Designing a nanobody against a DUF4440 protein

The target is a DUF4440 domain-containing protein from Actinomycetes, and the sequence shown may be just one domain of it. Its binding site spans helices, strands and loops, with a mixture of charged and hydrophobic side chains.

Target sequence: MSDNTADTLLKELFDLEHRGWEAISSANADFYREMVTDDTVVVEHDGVGTGQDLVAEIEANDSPFVGFTLENPKLVRITDDSAVLTYRATAEVTGRDMVYRLYMTSVYARRDGAWRLLFHQQTPVSS

The binder is a 120-residue nanobody that starts as: QVQLQESGGGLVQPGGSLRLSCAASGFTFSLDEMSWVRQAPGEGREWVSSISPDGSEIYYADSVKGRFTIARDNVKNTLYLLMDSLKSDDTAVYYCARVSPRSKGLKISWGQGTQVTVSS

Structure prediction before any mutation:
């Protein structure tokens, strides 16, 4: 009963996250322009930014991740309208042999009937 | 303010050797991937080599494999490129790059570059 609802939300938010990675790969900032809010926080290993910073970086990025695999999604429901999604990402960039491995966290909340990205953080995996 | 300053370039004959250095400041050097990237006249930038933060993973472009060696000194915050068996095709400006994986892809910070010229 509750497992069915949790599985559905996990699949919905993980699919949304996947569409975000596709948008990043094509430098499609419009997807994230719709997803971020005034209070969105993005944490990188070298700094903290806003949702608007994320959008600008996607538009200007010469080295987007293009080959990617997202796996091991986990969902922590906070409320009926908010959840934390975590997963592992493996990604590549055109013209480089390096493979980038990241643990990812995204926090979504429903606002005005639509999911919005409120928080995103990545943790690079050390080898 | 990230700062990367390359040195060690110069004019060399084919078959010769050079060692490039890159002094880094303004960030925690030991936490970031570092790369060498080169740009020949009239061409785009070409990735040459990358080294992981702790030095345990090292990658080379096929065009330089076996001839170039990347290294880092995390105590001195310095990146190196040892170039052996140089060819005329290696003539380029060589850039030191700090490479940070971010949500949107890689954020790359560049040095000013050092000229390497291989001519007979």
């Amino acid at each position: 009963m509750s497992d069915n609802t949790a599985d559905t939300l996990l699949k919905e938010l993980f699919d949304l996250e996947h569409r975000g990675w596709e948008a990043i790969s094509s430098a499609n900032a419009d997807f994230y322009r719709e997803m971020v809010t005034d209070d969105t926080v993005v944490v990188e290993h070298d700094g903290v930014g806003t949702g608007q910073d994320l959008v600008a970086e996607i538009e200007a990025n010469d080295s987007p991740f293009v080959g990617f695999t997202l796996e091991n999604p986990k969902l922590v429901r906070i409320t009926d309208d908010s959840a934390v999604l975590t997963y592992r990402a493996t990604a590549e960039v055109t013209g480089r042999d390096m493979v980038y491995r990241l643990y990812m966290t995204s926090v979504y909340a429903r606002r005005d009937g639509a999911w919005r990205l409120l928080f995103h953080q990545q943790t690079p995996v050390s080898s | 303010q990230v700062q990367l300053q390359e040195s060690g370039g110069g004019l060399v004959q084919p078959g010769g050797s050079l060692r490039l250095s890159c002094a880094a400041s303004g960030f925690t050097f030991s936490l970031d991937e570092m790369s060498w990237v080169r740009q020949a006249p009239g061409e785009g930038r070409e990735w040459v080599s990358s080294i992981s933060p702790d030095g345990s993973e090292i990658y080379y472009a096929d065009s330089v494999k076996g001839r170039f060696t990347i290294a880092r000194d995390n105590v001195k915050n310095t990146l190196y490129l040892l170039m052996d068996s140089l060819k005329s095709d290696d003539t380029a400006v060589y850039y030191c790059a700090r490479v940070s994986p971010r949500s949107k892809g890689l954020k790359i910070s560049w040095g000013q570059g050092t000229q390497v010229t291989v001519s007979s």

Residues are numbered sequentially along each chain, not by an antibody scheme. All structures, and every rise or fall in binding, are computed and have not been checked by experiment. Each mutant is made from and compared with the baseline, the best design so far.

What happens when the binder takes Asp32Ala in CDR1 and Arg98Glu in CDR3? Predicted binding is about unchanged, and the starting design remains the baseline. Asp32's hydrogen bond to target His45 and Arg98's salt bridge to target Asp46 disappear, while binder Ser100 picks up a hydrogen bond to His45 that may partly compensate.

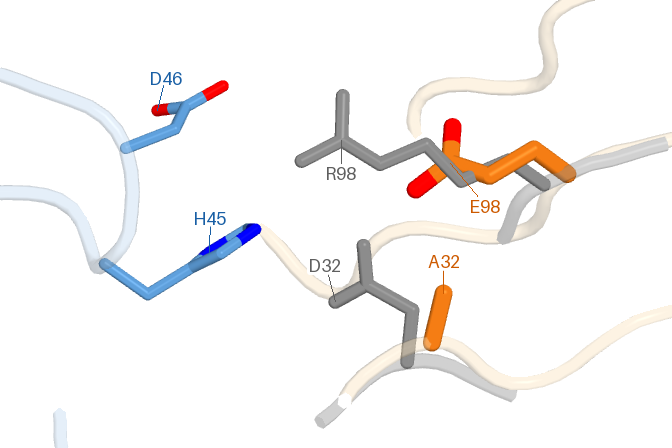
Asp32Ala and Arg98Glu, with old side chains in gray, new ones in orange, and target His45 and Asp46 in blue. These views use one predicted model apiece and draw its polar contacts as dashes; the text follows the consensus of the predictions, so the two can differ.

How does Leu106Thr in CDR3 fare? It brings a predicted loss. The leucine pairs its backbone with that of target Ser63 and rests against target Phe65, Val93 and Tyr100. The mutant cannot be placed reliably on the target, so it is only an inference that the smaller, more polar threonine fills this space poorly.

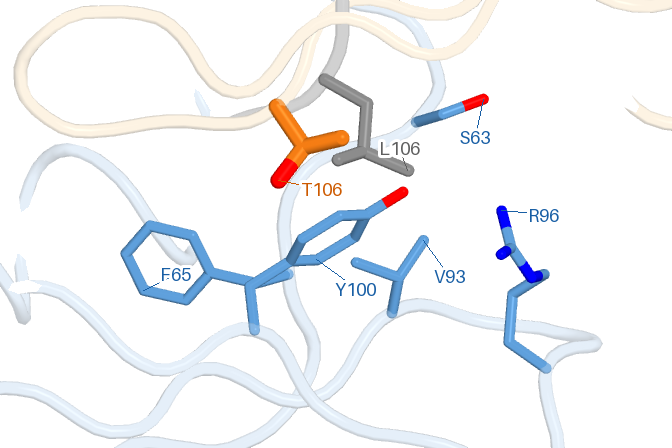
Leu106Thr with target Ser63, Phe65, Val93 and Tyr100.

What about Pro101Thr, in the same loop? The result is a predicted gain, and this mutant becomes the baseline. Threonine keeps proline's backbone hydrogen bond to target Gln122 but gives up its packing against target Tyr100, while binder Lys104 now reaches target Leu54. Removing the rigid proline ring may let the loop settle more comfortably.

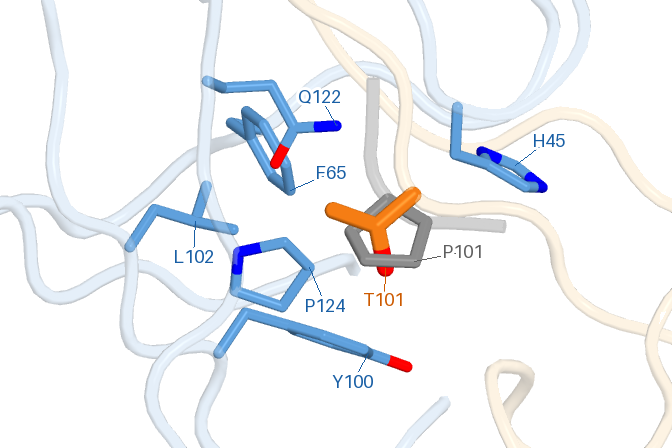
Pro101Thr with target Phe65, Tyr100 and Gln122.

What does Leu106His do? A large loss is predicted. In the baseline, the leucine lies against target Val93, Arg96 and Tyr100. A polar ring may suit that surface badly, though there is no dependable model of the mutant complex to show it.

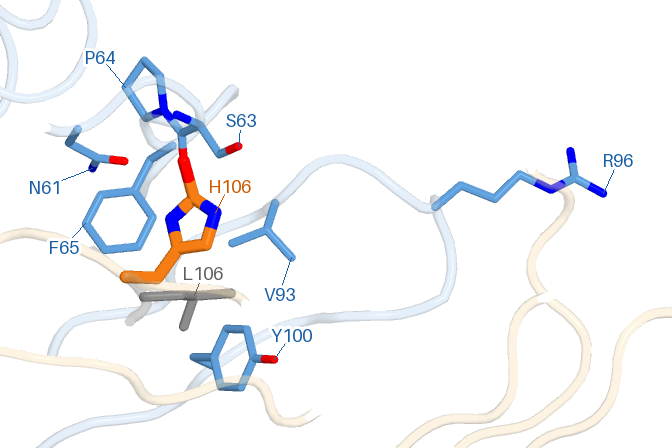
Leu106His among target Ser63, Val93, Arg96 and Tyr100.

How does the design respond to Arg102Asn in CDR3? It shows a predicted loss. Arginine forms salt bridges with target Asp46 and Glu57. Asparagine still touches target Glu44, hydrogen-bonds to Glu57 and adds a backbone bond to target Gln122, but neutral contacts apparently cannot replace a positive charge in this acidic patch.

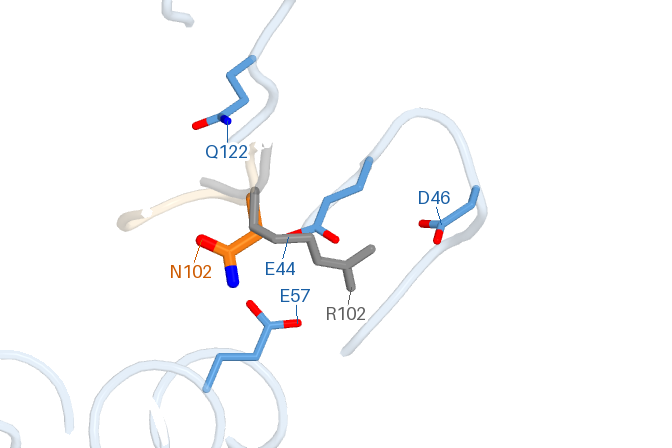
Arg102Asn beside target Glu44, Asp46 and Glu57.

What comes of Lys104Arg, also in CDR3? Predicted binding stays roughly level, so lysine is kept. Arginine preserves the packing against target Ile24 and Tyr32 and finds a hydrogen bond to target His120. It gives up contact with target Leu54 and Ile58 and hydrogen bonds to target Tyr32 and Asn61, an exchange that seems to even out.

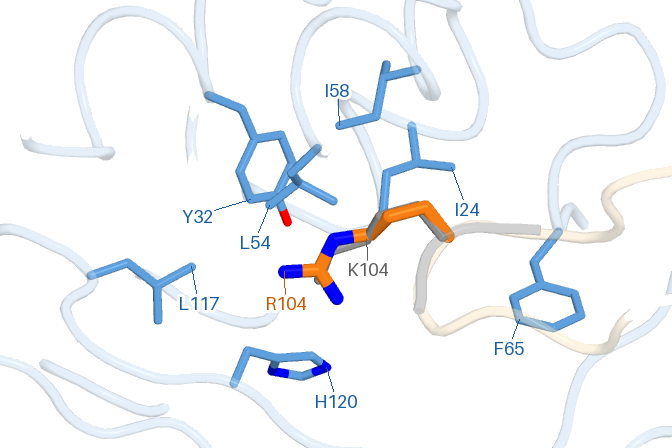
Lys104Arg with target Ile24, Tyr32, Leu54 and His120.

Where does Leu106Asn lead? It leads to a large predicted loss. Asparagine is close to leucine in size, so its polar amide may be a poor substitute for hydrocarbon against target Val93 and Tyr100. The mutant's placement is too uncertain to confirm this.

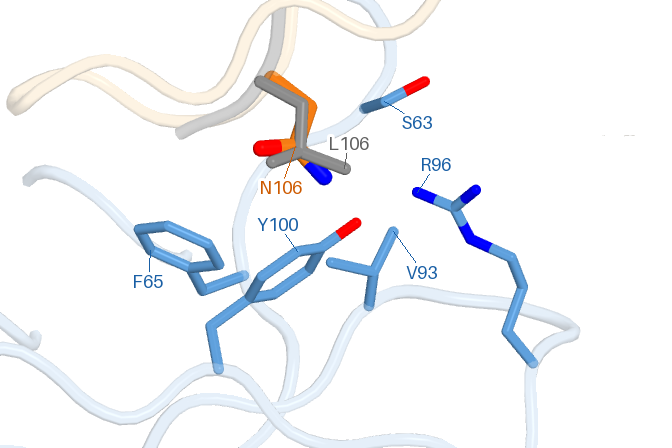
Leu106Asn with target Phe65, Val93 and Tyr100.

And how does Leu106Tyr compare with the baseline? The predicted loss is large. Tyrosine touches target Ser63, Pro64, Phe65 and Val93 and makes new hydrogen bonds, but the backbone pairing with Ser63 is gone. The nanobody shifts, and its Lys104 loses contacts with target Ile58 and Asn61, suggesting that the ring fits only at its neighbours' expense.

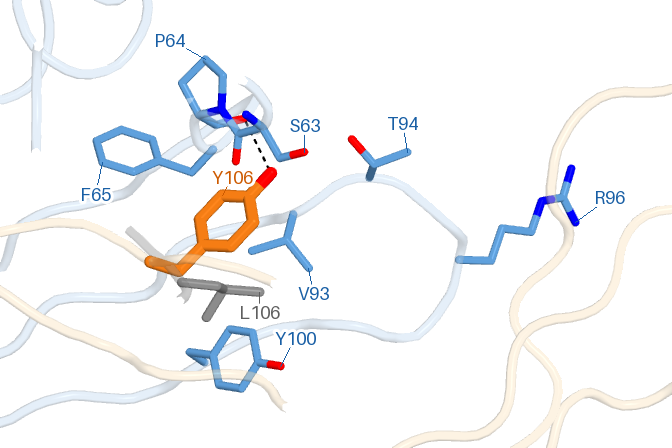
Leu106Tyr beside target Ser63, Pro64, Phe65 and Val93.

What is the effect of Ser100Val in CDR3? A large predicted gain makes this the new baseline. Serine only grazes target His45, whereas valine packs against His45 and Asp46, probably filling spare room with its branched side chain. Binder Lys104 also gains a backbone pairing with target Phe65, although binder Arg98 loses its salt bridge to Asp46.

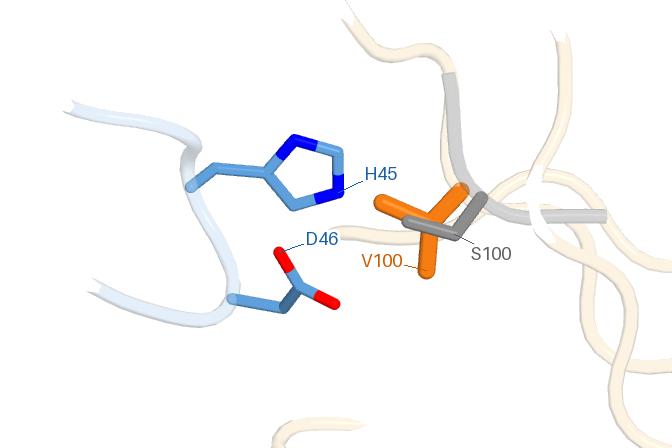
Ser100Val next to target His45 and Asp46.

How does Ser35Glu in CDR1 turn out? It gives a predicted loss. Glutamate replaces serine's hydrogen bond to target Arg96 with a salt bridge, but binder Glu33 loses its own salt bridge to that arginine and binder Ser50 its hydrogen bond. The new charge appears to disrupt an existing network.

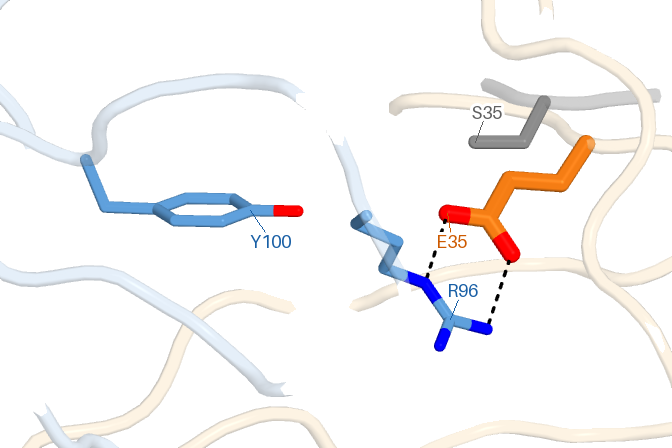
Ser35Glu with target Arg96 and Tyr100.

What if CDR2 takes Ser50Tyr? A large predicted loss follows. Serine hydrogen-bonds to target Arg96 and touches target Met98, while tyrosine lies against both and bonds to the backbone of target Asp97. Binder Ser35 loses its bond to Arg96 and binder Tyr59 its contact with Met98, which points to crowding.

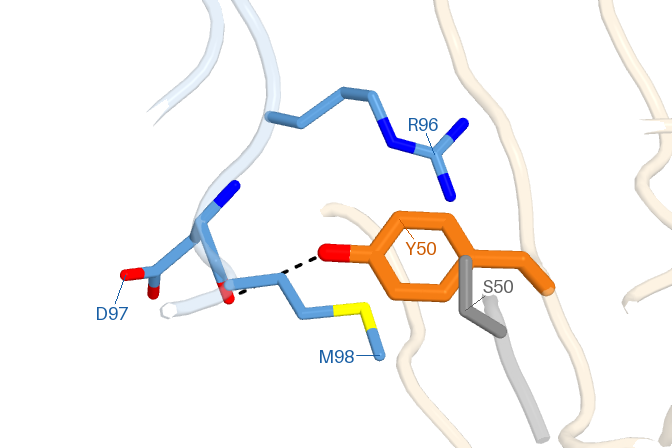
Ser50Tyr beside target Arg96, Asp97 and Met98.

What do Ser50Ala and Glu57Arg do together in CDR2? The pair produces a predicted loss. Alanine lacks the hydroxyl that bonds to target Arg96, and the new arginine puts a positive charge near target Arg101, where glutamate forms a salt bridge. Either substitution could be responsible.

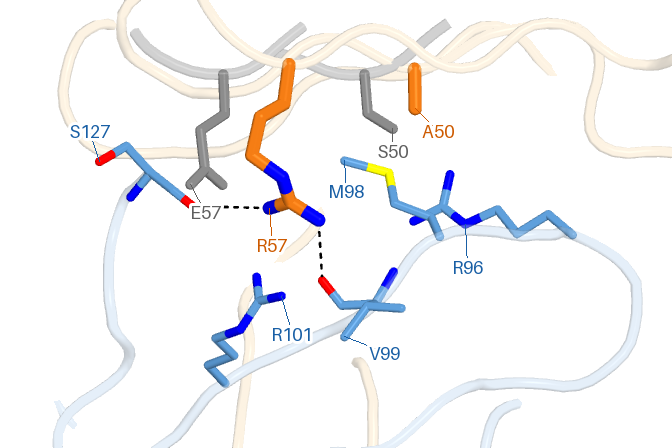
Ser50Ala and Glu57Arg with target Arg96, Met98 and Arg101.

How about Tyr59Trp in CDR2 with Ser103Met in CDR3? This is a predicted gain, and both substitutions join the baseline. Tryptophan rests on target Met98, as tyrosine does. Methionine trades serine's side-chain hydrogen bonds to target Glu44 and His120 for packing against target Tyr32, Val42, Leu54 and His120, while its backbone bonds to target Glu44 and Gln122. Filling this largely hydrophobic pocket plausibly helps, but neither substitution is tested alone.

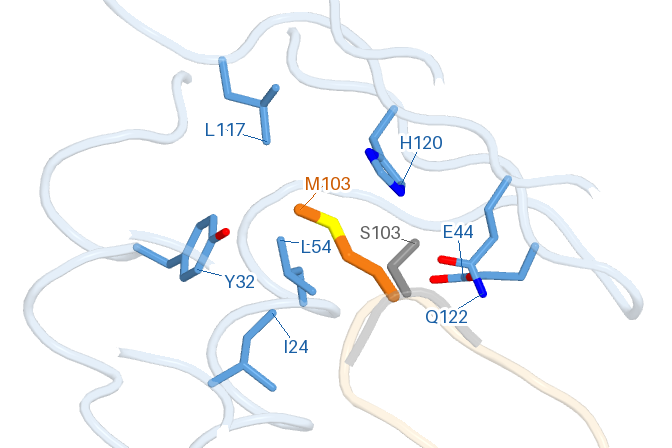
Ser103Met among target Tyr32, Glu44, Leu54 and His120.

What does Leu106Phe bring to this baseline? It brings a large predicted loss. Phenylalanine finds hydrophobic partners in target Phe65, Ala91, Val93, Tyr100 and Leu102, yet loses leucine's backbone pairing with target Ser63. The nanobody moves, and its Glu33, Ser35 and Trp47 lose contacts with target Arg96. Shape seems to matter here as well as hydrophobicity.

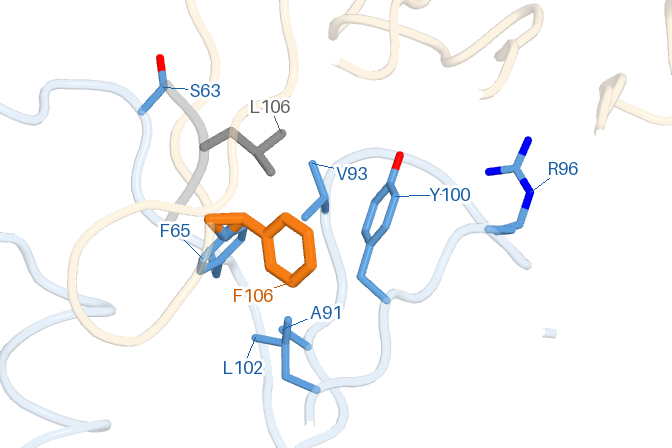
Leu106Phe with target Phe65, Ala91, Val93 and Tyr100.

What happens when Leu106Tyr is combined with Lys107Leu? The outcome is a large predicted loss. Tyrosine sits against target Phe65, Ala91, Glu92 and Val93 in a shifted complex, without the pairing to target Ser63. Leu107 touches target Glu57 and Asn61 but cannot keep lysine's salt bridge to target Asp46, and its share of the loss is unclear.

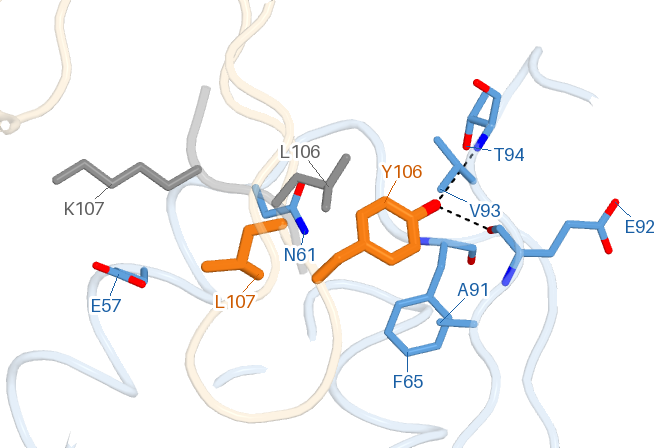
Leu106Tyr and Lys107Leu with target Glu57, Asn61, Phe65 and Val93.

How do Gly105His and Leu106Ser fare together? A large loss is predicted for the pair. Glycine only brushes the target, whereas histidine reaches target Ile24, Glu57 and Asn61. Serine bonds to the backbone of target Ser63 but lacks leucine's packing against target Val93, Arg96 and Tyr100. Losing leucine could be explanation enough, though histidine may contribute.

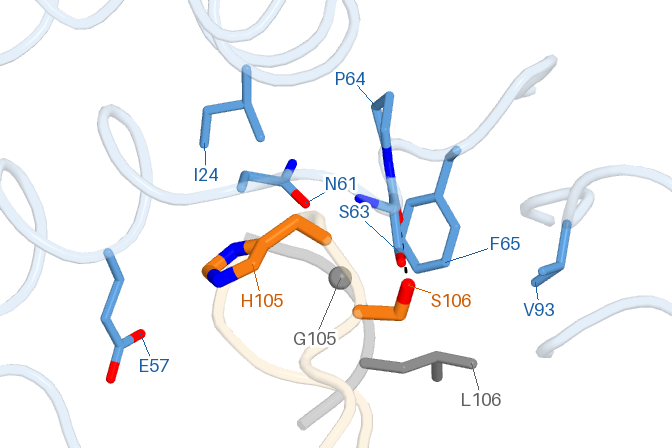
Gly105His and Leu106Ser with target Ile24, Glu57, Asn61 and Ser63.

The best design carries Tyr59Trp, Ser100Val, Pro101Thr and Ser103Met. It shows a large predicted gain over the start, and its interface is modelled with confidence.

Final sequence: QVQLQESGGGLVQPGGSLRLSCAASGFTFSLDEMSWVRQAPGEGREWVSSISPDGSEIWYADSVKGRFTIARDNVKNTLYLLMDSLKSDDTAVYYCARVVTRMKGLKISWGQGTQVTVSS

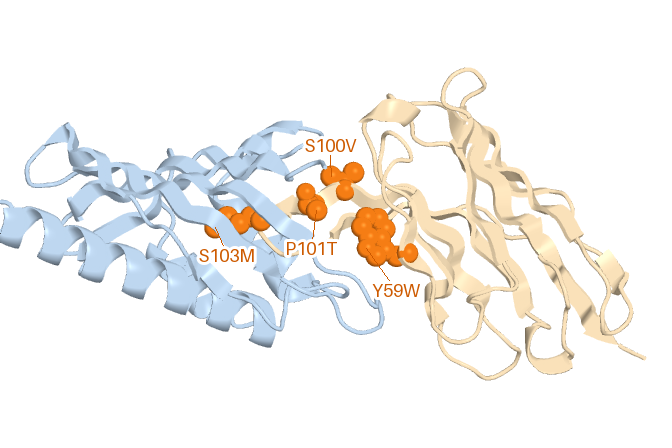
The final complex, with the target in pale blue, the binder in pale orange and side chains that differ from the start as orange spheres.

Against this target, the predictions favor an interface carried mainly by CDR3. Binder position 106 prefers leucine, which packs against target Val93 and Tyr100 while its backbone pairs with target Ser63. Every smaller, polar or aromatic replacement tried there is disfavored. The loop also does best with a compact hydrophobic valine at 100, threonine over proline at 101, and a positive arginine at 102 facing target Asp46 and Glu57. Methionine at 103 is favored in company with tryptophan at 59, and either lysine or arginine serves at 104.

Outside CDR3, the predictions favor keeping binder Glu33 and the small, polar Ser35 and Ser50 around target Arg96. They argue against an added negative charge at binder position 35, bulk at 50 and, less certainly, a positive charge at 57 near target Arg101. A side chain that makes new contacts tends to bring a predicted loss if it disturbs the Arg96 network or the backbone pairing with Ser63.